# Fitting a minibinder to the loops of an Acinetobacter PAAR protein

How can helices grip a surface made of loops, where greasy side chains lie among charges and backbone groups that need hydrogen bonds? That was the problem posed by this site on a PAAR domain-containing protein from Acinetobacter. All structures and outcomes here were predicted by a model, with no experimental check.

The target sequence: MASPYITIGCPTTGGGQVISGNSAFLIDGIAIACVGDKATCPAHKTVSTIVSGDPNMQVMGKSAARVNDSLSCGCKLLPKQSLVNQG

The starting minibinder, 91 residues long: SNKFSRIFKYLQRAQFATSPAEMRRLIRDAVAAARRAARLFRGRDRARLRRIARTHLRRAERVRSGADYKRVAHRFMSDLFRMGNDLIARQ

Folding the sequences together gives this model.
């Protein structure tokens, strides 16, 4: 099953959010985030780095991050409002 | 601003949808958005985007399950990622 791609502002399991992305690719006007992009993490009191992504969907050589991809702090990336429509 | 932004919006929504009818509508919306965006390109790039849209419209017309619609949406996104990267590499 395909997982949705992450953009700036997507939440994390640590209560944070994605704060950087690559503006060369936008989803609904919002920059897509890739491996190497940053997210805040209140739970770990740090700015964390995205460390996994979809190797088949790259933006300028960096894998695009998906829901459930990992941050260096151990937290996971979560979807925006799109999953509200499922439940 | 990225010319594929709205196309990606519809395709990502299709991958999350639970109804095959909604998945099909979202893929059709993505096709329409791709056809509109093609007008922003010239020559081979315009033709390439039109071809991508036509290919995935035809694929969507031949599938009958939610899983197949999600696969079409994923392949459509993949073609757009590759095209986008090729465009960036020429700058």
């Amino acid at each position: 099953m395909a997982s949705p791609y992450i953009t700036i502002g997507c939440p994390t399991t640590g209560g944070g959010q994605v704060i950087s992305g690559n503006s060369a690719f936008l989803i609904d006007g919002i920059a897509i985030a890739c491996v190497g992009d940053k997210a805040t993490c209140p739970a770990h009191k740090t700015v964390s780095t995205i460390v996994s992504g979809d190797p088949n969907m790259q933006v300028m050589g960096k894998s695009a991050a998906r829901v459930n991809d990992s941050l260096s702090c151990g937290c996971k990336l979560l979807p925006k409002q799109s999953l509200v429509n499922q439940g | 601003s990225n010319k594929f932004s709205r196309i990606f919006k519809y395709l990502q929504r299709a991958q999350f949808a639970t109804s095959p009818a909604e998945m099909r509508r979202l893929i059709r919306d993505a096709v329409a958005a791709a056809r509109r965006a093609a007008r922003l390109f010239r020559g081979r790039d315009r033709a390439r985007l039109r071809r991508i849209a036509r290919t995935h419209l035809r694929r969507a017309e031949r599938v009958r399950s939610g899983a197949d619609y999600k696969r079409v949406a994923h392949r459509f996104m993949s073609d757009l990622f590759r095209m986008g990267n090729d465009l960036i590499a020429r700058q």

The binder's helix 1 ran along target P4, Y5 and F25 through G29, while helix 4 reached the target's F25, I32, M57 and M60. Each variant carried changes to the binder and was compared with the reference, the best design up to that point.

## A17->H and H74->M

This pair was strongly disfavored by the calculation. Loop residue A17 had no steady contact, whereas H74 on helix 4 had rested against target A2 and M57. The variant could not be placed confidently, so blaming the lost histidine was only an inference.

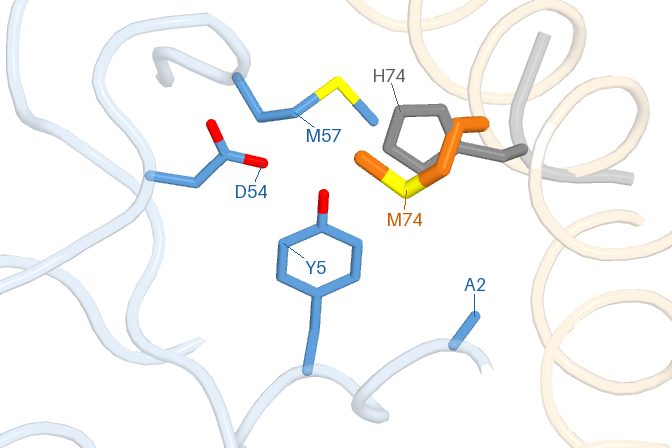
H74->M, with the old side chain gray, the new one orange, and target A2, Y5, D54 and M57 blue. Dashes in these pictures mark polar contacts in a single prediction; some don't hold up in repeat predictions, and the text doesn't count them.

## F81->Y and I88->L

These helix 4 changes were heavily disfavored. F81 had nestled among target F25, I32, M57 and A64, and I88 against target F25 and M60. No reliable pose emerged. Burying a hydroxyl may have been costly, though leucine's different branching could also have mattered.

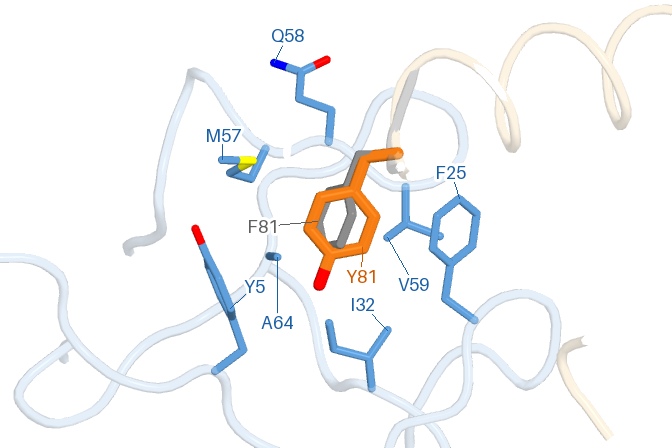
F81->Y, overlaid on the reference pose, with target F25, I32, M57 and A64.

## Q12->Y and F16->M

The calculation strongly disfavored this helix 1 pair. Tyrosine kept glutamine's packing and reached target L83, but lost the hydrogen bond to the backbone of target Y5. Methionine held target P4 while giving up P79 and L83. Either loss could have hurt.

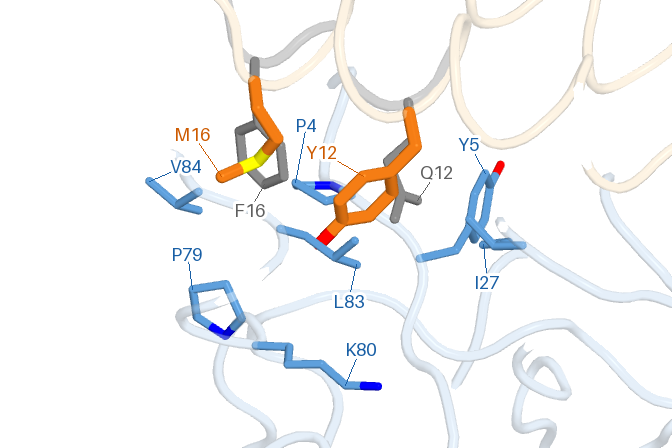
Q12->Y and F16->M near target P4, Y5, I27, P79 and L83.

## A17->N and I88->D

Here the variant was disfavored. Position 17 still lacked steady contact, and aspartate only grazed target F25 and M60, where isoleucine had packed. A charge probably suited those nonpolar neighbors poorly. A new backbone hydrogen bond between binder N2 and target A24 did not compensate.

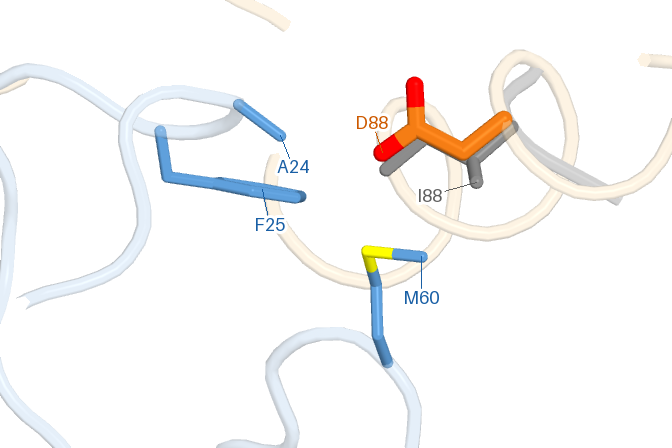
I88->D beside target A24, F25 and M60.

## S1->M and F4->L

These changes near the binder's N terminus were sharply disfavored. Both original residues had merely brushed target L26, yet the model could no longer settle on a pose. Such faint contacts did not explain the result.

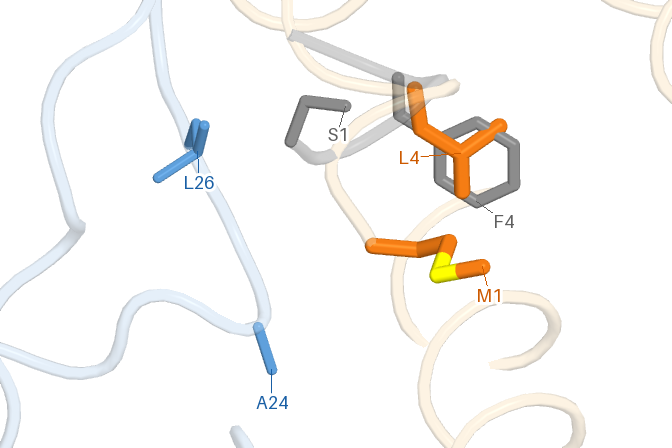
S1->M and F4->L, overlaid on the reference pose, with target A24 and L26.

## K9->Y and T18->P

The calculation disfavored this combination. On helix 1, tyrosine still lay against target D28 but could not replace lysine's salt bridge. In the loop, proline lost threonine's faint touch on target Q86. The missing charge pair was one plausible cause.

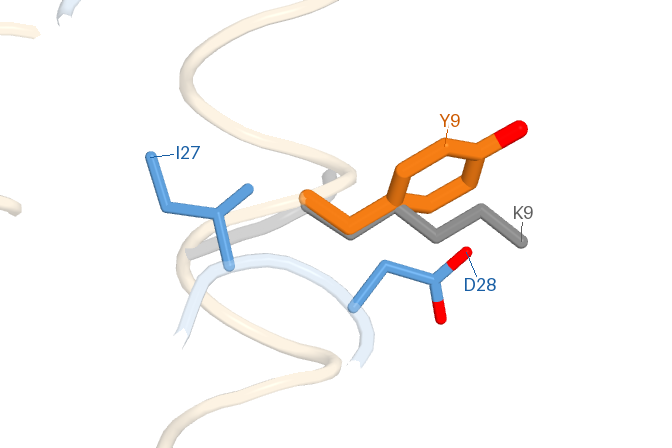
K9->Y beside target I27 and D28.

## Q15->F and F16->L

This helix 1 pair was favored and became the reference. Q15 had only skimmed target A2, while phenylalanine covered target A2, S3, P4 and Y5. Leucine at 16 retained only target P4. Broader packing at 15 seemed to outweigh what its neighbor surrendered.

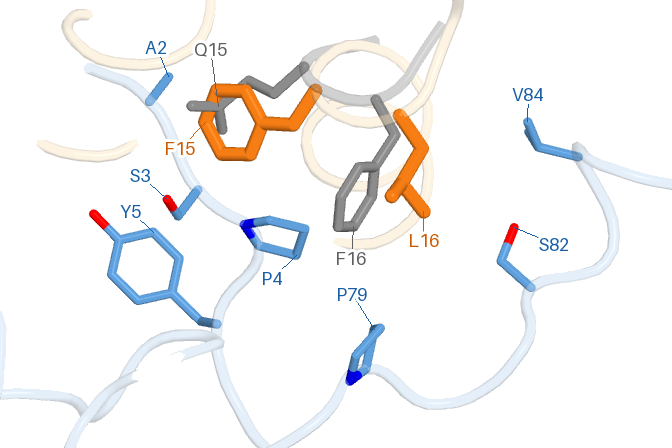
Q15->F and F16->L with target A2 through Y5 and P79.

## E22->Y and F81->W

Together these were strongly disfavored. E22 on helix 2 had made no lasting contact, but F81 had filled the patch formed by target F25, I32, M57, V59 and A64. Tryptophan may have been too bulky, although there was no trustworthy pose to inspect.

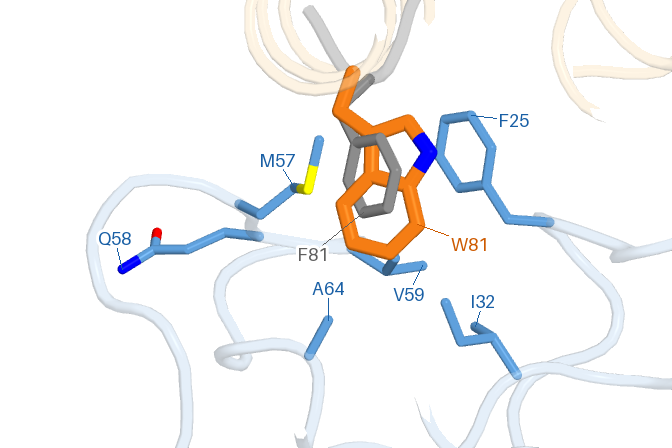
F81->W among target F25, I32, M57, V59 and A64.

## F15->L and L16->Q

The calculation favored this variant, and both changes were carried forward. Leucine covered target A2 through Y5 as phenylalanine had, and glutamine kept the contact with target P4. Position 15 apparently needed no aromatic ring, but the unchanged partners left the gain unexplained.

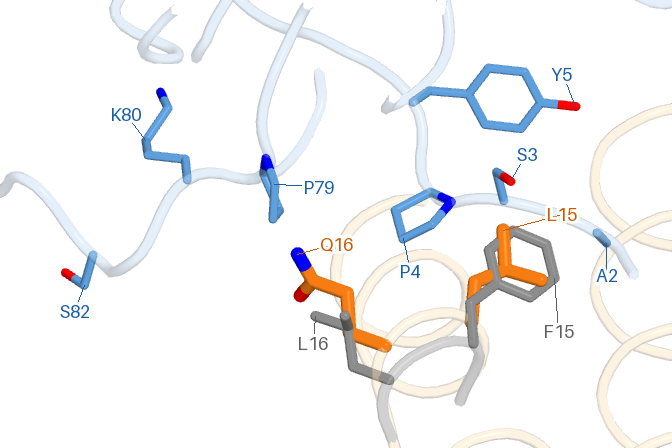
F15->L and L16->Q with target A2 through Y5 and P79.

## N2->F and F4->V

This pair, early in helix 1, was disfavored by a wide margin. N2 had packed along target A24 through L26 and hydrogen-bonded to the A24 backbone. Phenylalanine's side chain could form no such bond and hardly touched the target, while valine lost a glancing contact with target L26.

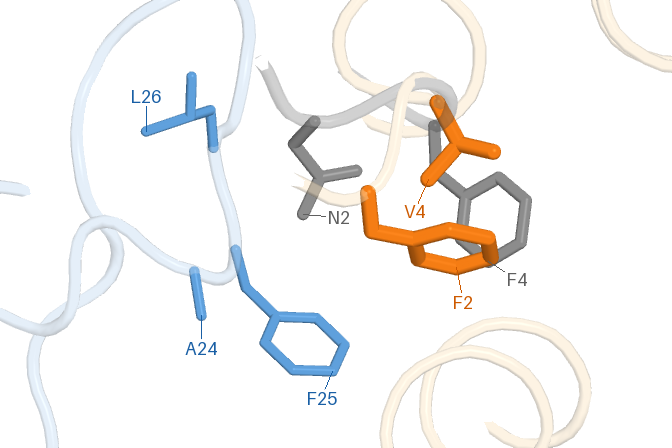
N2->F and F4->V near target A24, F25 and L26.

## K9->H and F81->I

The calculation was about indifferent to these changes, so the reference stayed. Histidine, like lysine, leaned on target D28. Isoleucine kept target F25, M57 and V59 but lost I32 and A64. New packing may have compensated: binder M77 reached target I27 and M57, and binder N85 reached target M60.

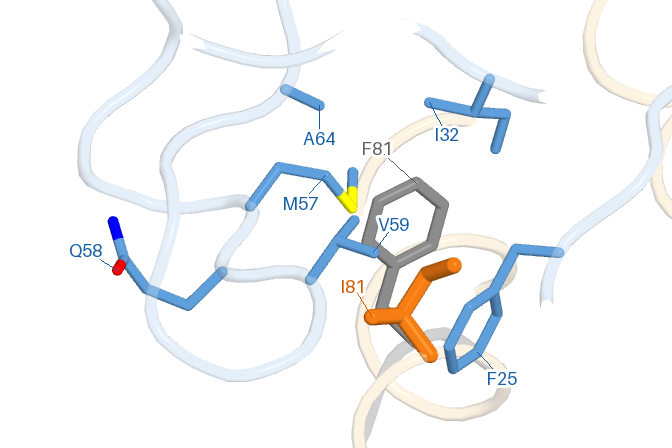
F81->I among target F25, I32, M57, V59 and A64.

## S1->I and K70->M

This variant was heavily disfavored. Where serine had grazed target L26, isoleucine made a backbone hydrogen bond with target A24. Position 70 on helix 4 only brushed target A2, before and after. Nothing in these contacts accounted for the drop.

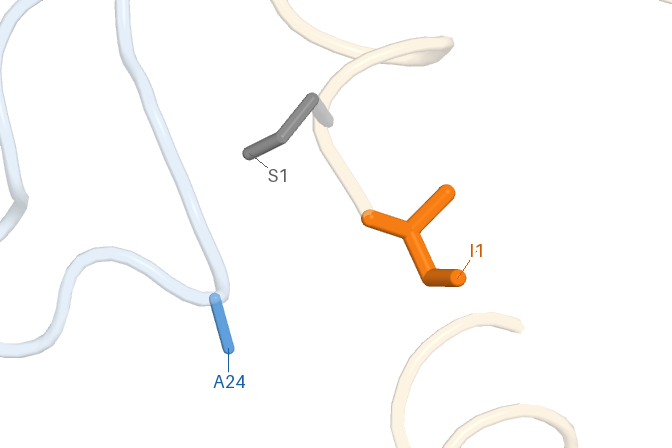
S1->I near target A24, with the reference binder overlaid on the variant's pose.

## L15->A and R25->E

The calculation sharply disfavored this pair. Alanine kept only a trace of contact with target A2, where leucine had spanned A2 through Y5. Its methyl group was probably too short. Position 25 on helix 2 had no steady contact either way, and gains elsewhere, including binder K9's salt bridge to target D28, were not enough.

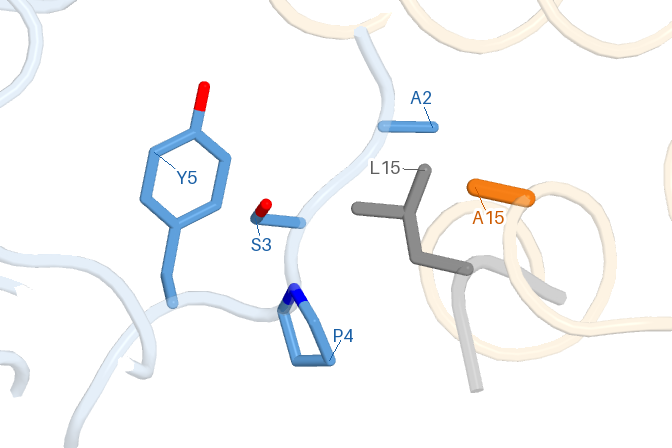
L15->A beside target A2, S3, P4 and Y5.

## Q12->N and A47->E

These changes were favored, giving a new reference. The shorter amide preserved packing on target P4, Y5 and I27, along with the hydrogen bond to the Y5 backbone. Position 47 on helix 3 remained without steady contact. Asparagine may have offered the same bond with less flexibility, but neither change was tested alone.

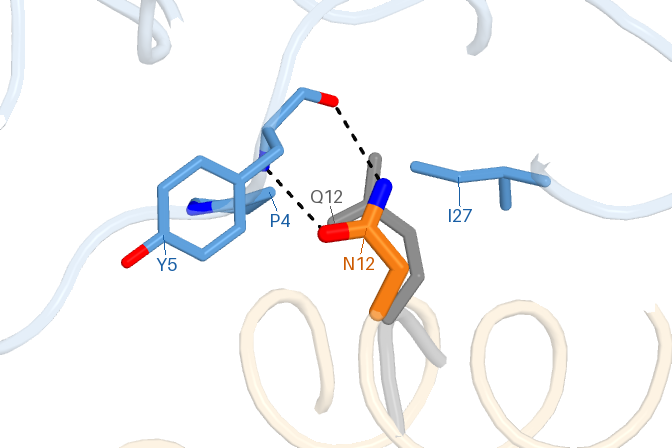
Q12->N with target P4, Y5 and I27.

## F8->Y and L15->Y

The two tyrosines on helix 1 were strongly disfavored. Position 8 still met target F25 and I27, and position 15 still met target A2 through Y5. The contacts gave no explanation, though taking hydroxyls out of water might have carried a cost.

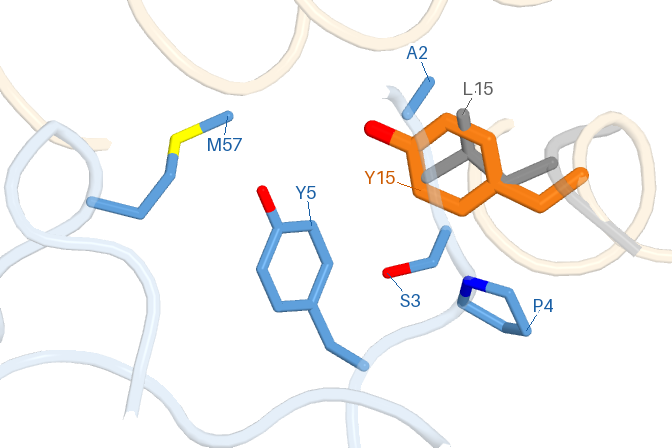
L15->Y with target A2 through Y5 and M57.

## K9->D and F81->N

This combination was disfavored by a large margin, and its pose was uncertain. Aspartate put a negative charge where lysine had paired with target D28. Asparagine put a small polar group where phenylalanine had packed around target F25 and M57. Either mismatch might have sufficed.

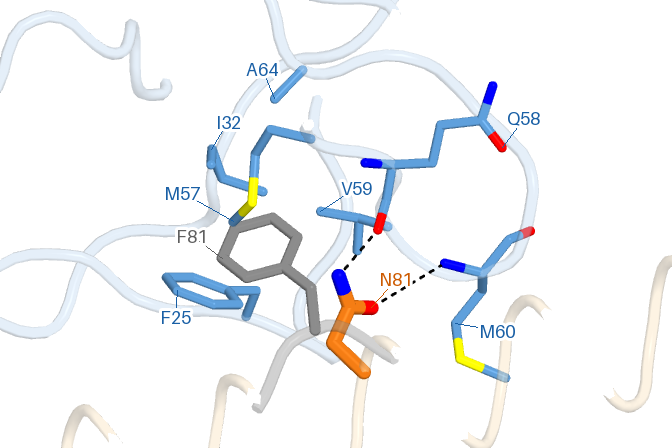
F81->N among target F25, I32, M57, V59 and A64.

## F8->W and L15->Q

The calculation heavily disfavored this variant. Tryptophan added target L26 to the existing F25 and I27 contacts, while glutamine lost leucine's contact with target Y5. Extra bulk at 8, polarity at 15, or both could have been responsible.

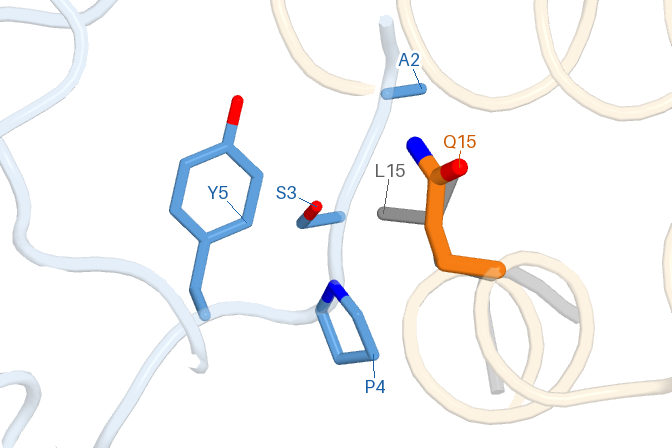
L15->Q beside target A2, S3, P4 and Y5.

## F8->R and M77->Y

This pair was strongly disfavored, leaving no dependable pose. F8 had covered target F25 and I27, an unlikely home for arginine's charge. M77 on helix 4 had rested on target Y5, where a rigid ring may have fitted less easily.

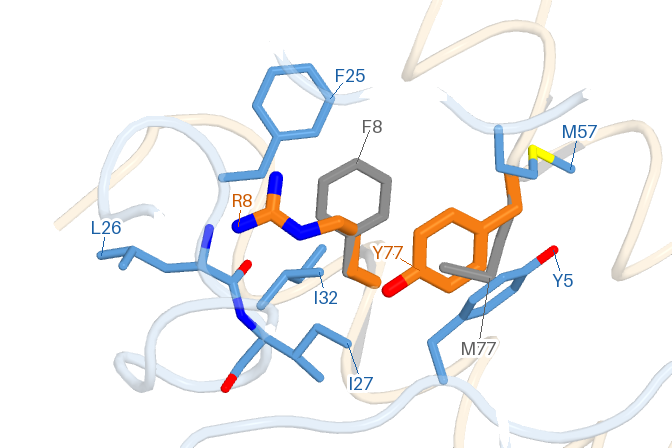
F8->R and M77->Y, overlaid on the reference pose, with target Y5, F25, I27 and M57.

## Q12->N, Q15->L, F16->Q and A47->E together

The best design overall carried these four changes. The calculation strongly favored it over the start, and its interface was predicted with confidence.

Its sequence: SNKFSRIFKYLNRALQATSPAEMRRLIRDAVAAARRAARLFRGRDRERLRRIARTHLRRAERVRSGADYKRVAHRFMSDLFRMGNDLIARQ

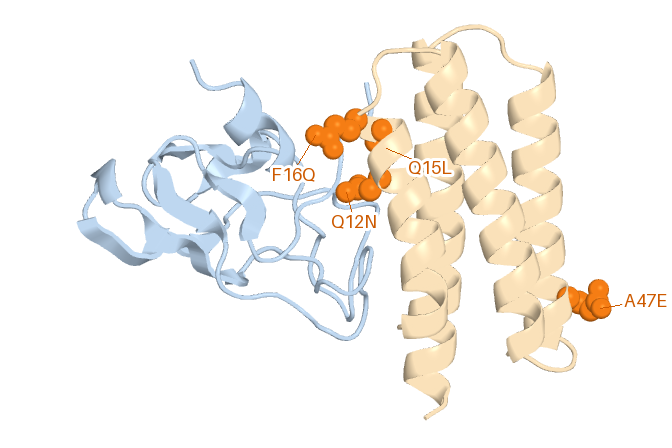
The final complex, with the target pale blue, the binder pale orange and the changed side chains as orange spheres.

So what did this target want? On binder helix 1, the predictions favored phenylalanine at 8 against target F25 and I27, an amide at 12 bonding to the target's Y5 backbone, and a hydrophobic side chain such as leucine at 15 across target A2 through Y5. Binder S5, never varied, hydrogen-bonded to the backbone of target D28 and G29. Binder K9 paired with that aspartate, though histidine was tolerated in one variant.

On helix 4, they favored nonpolar side chains: phenylalanine, or perhaps isoleucine, at 81 in the patch around target F25 and M57, isoleucine at 88 by target M60, and methionine at 77 on target Y5. Binder H74 added hydrogen bonds to target Y5 and D54, as binder N85 did to the backbone of target Q58 and M60.

Because changes came in pairs, the warnings remained inferences. The predictions argued against charge, added polarity or extra bulk at binder positions 8 and 81, against acids at 9 and 88, and against tiny or polar residues at 15. They also discouraged trading the amides at 2 and 12 for rings, or making the N terminus greasier.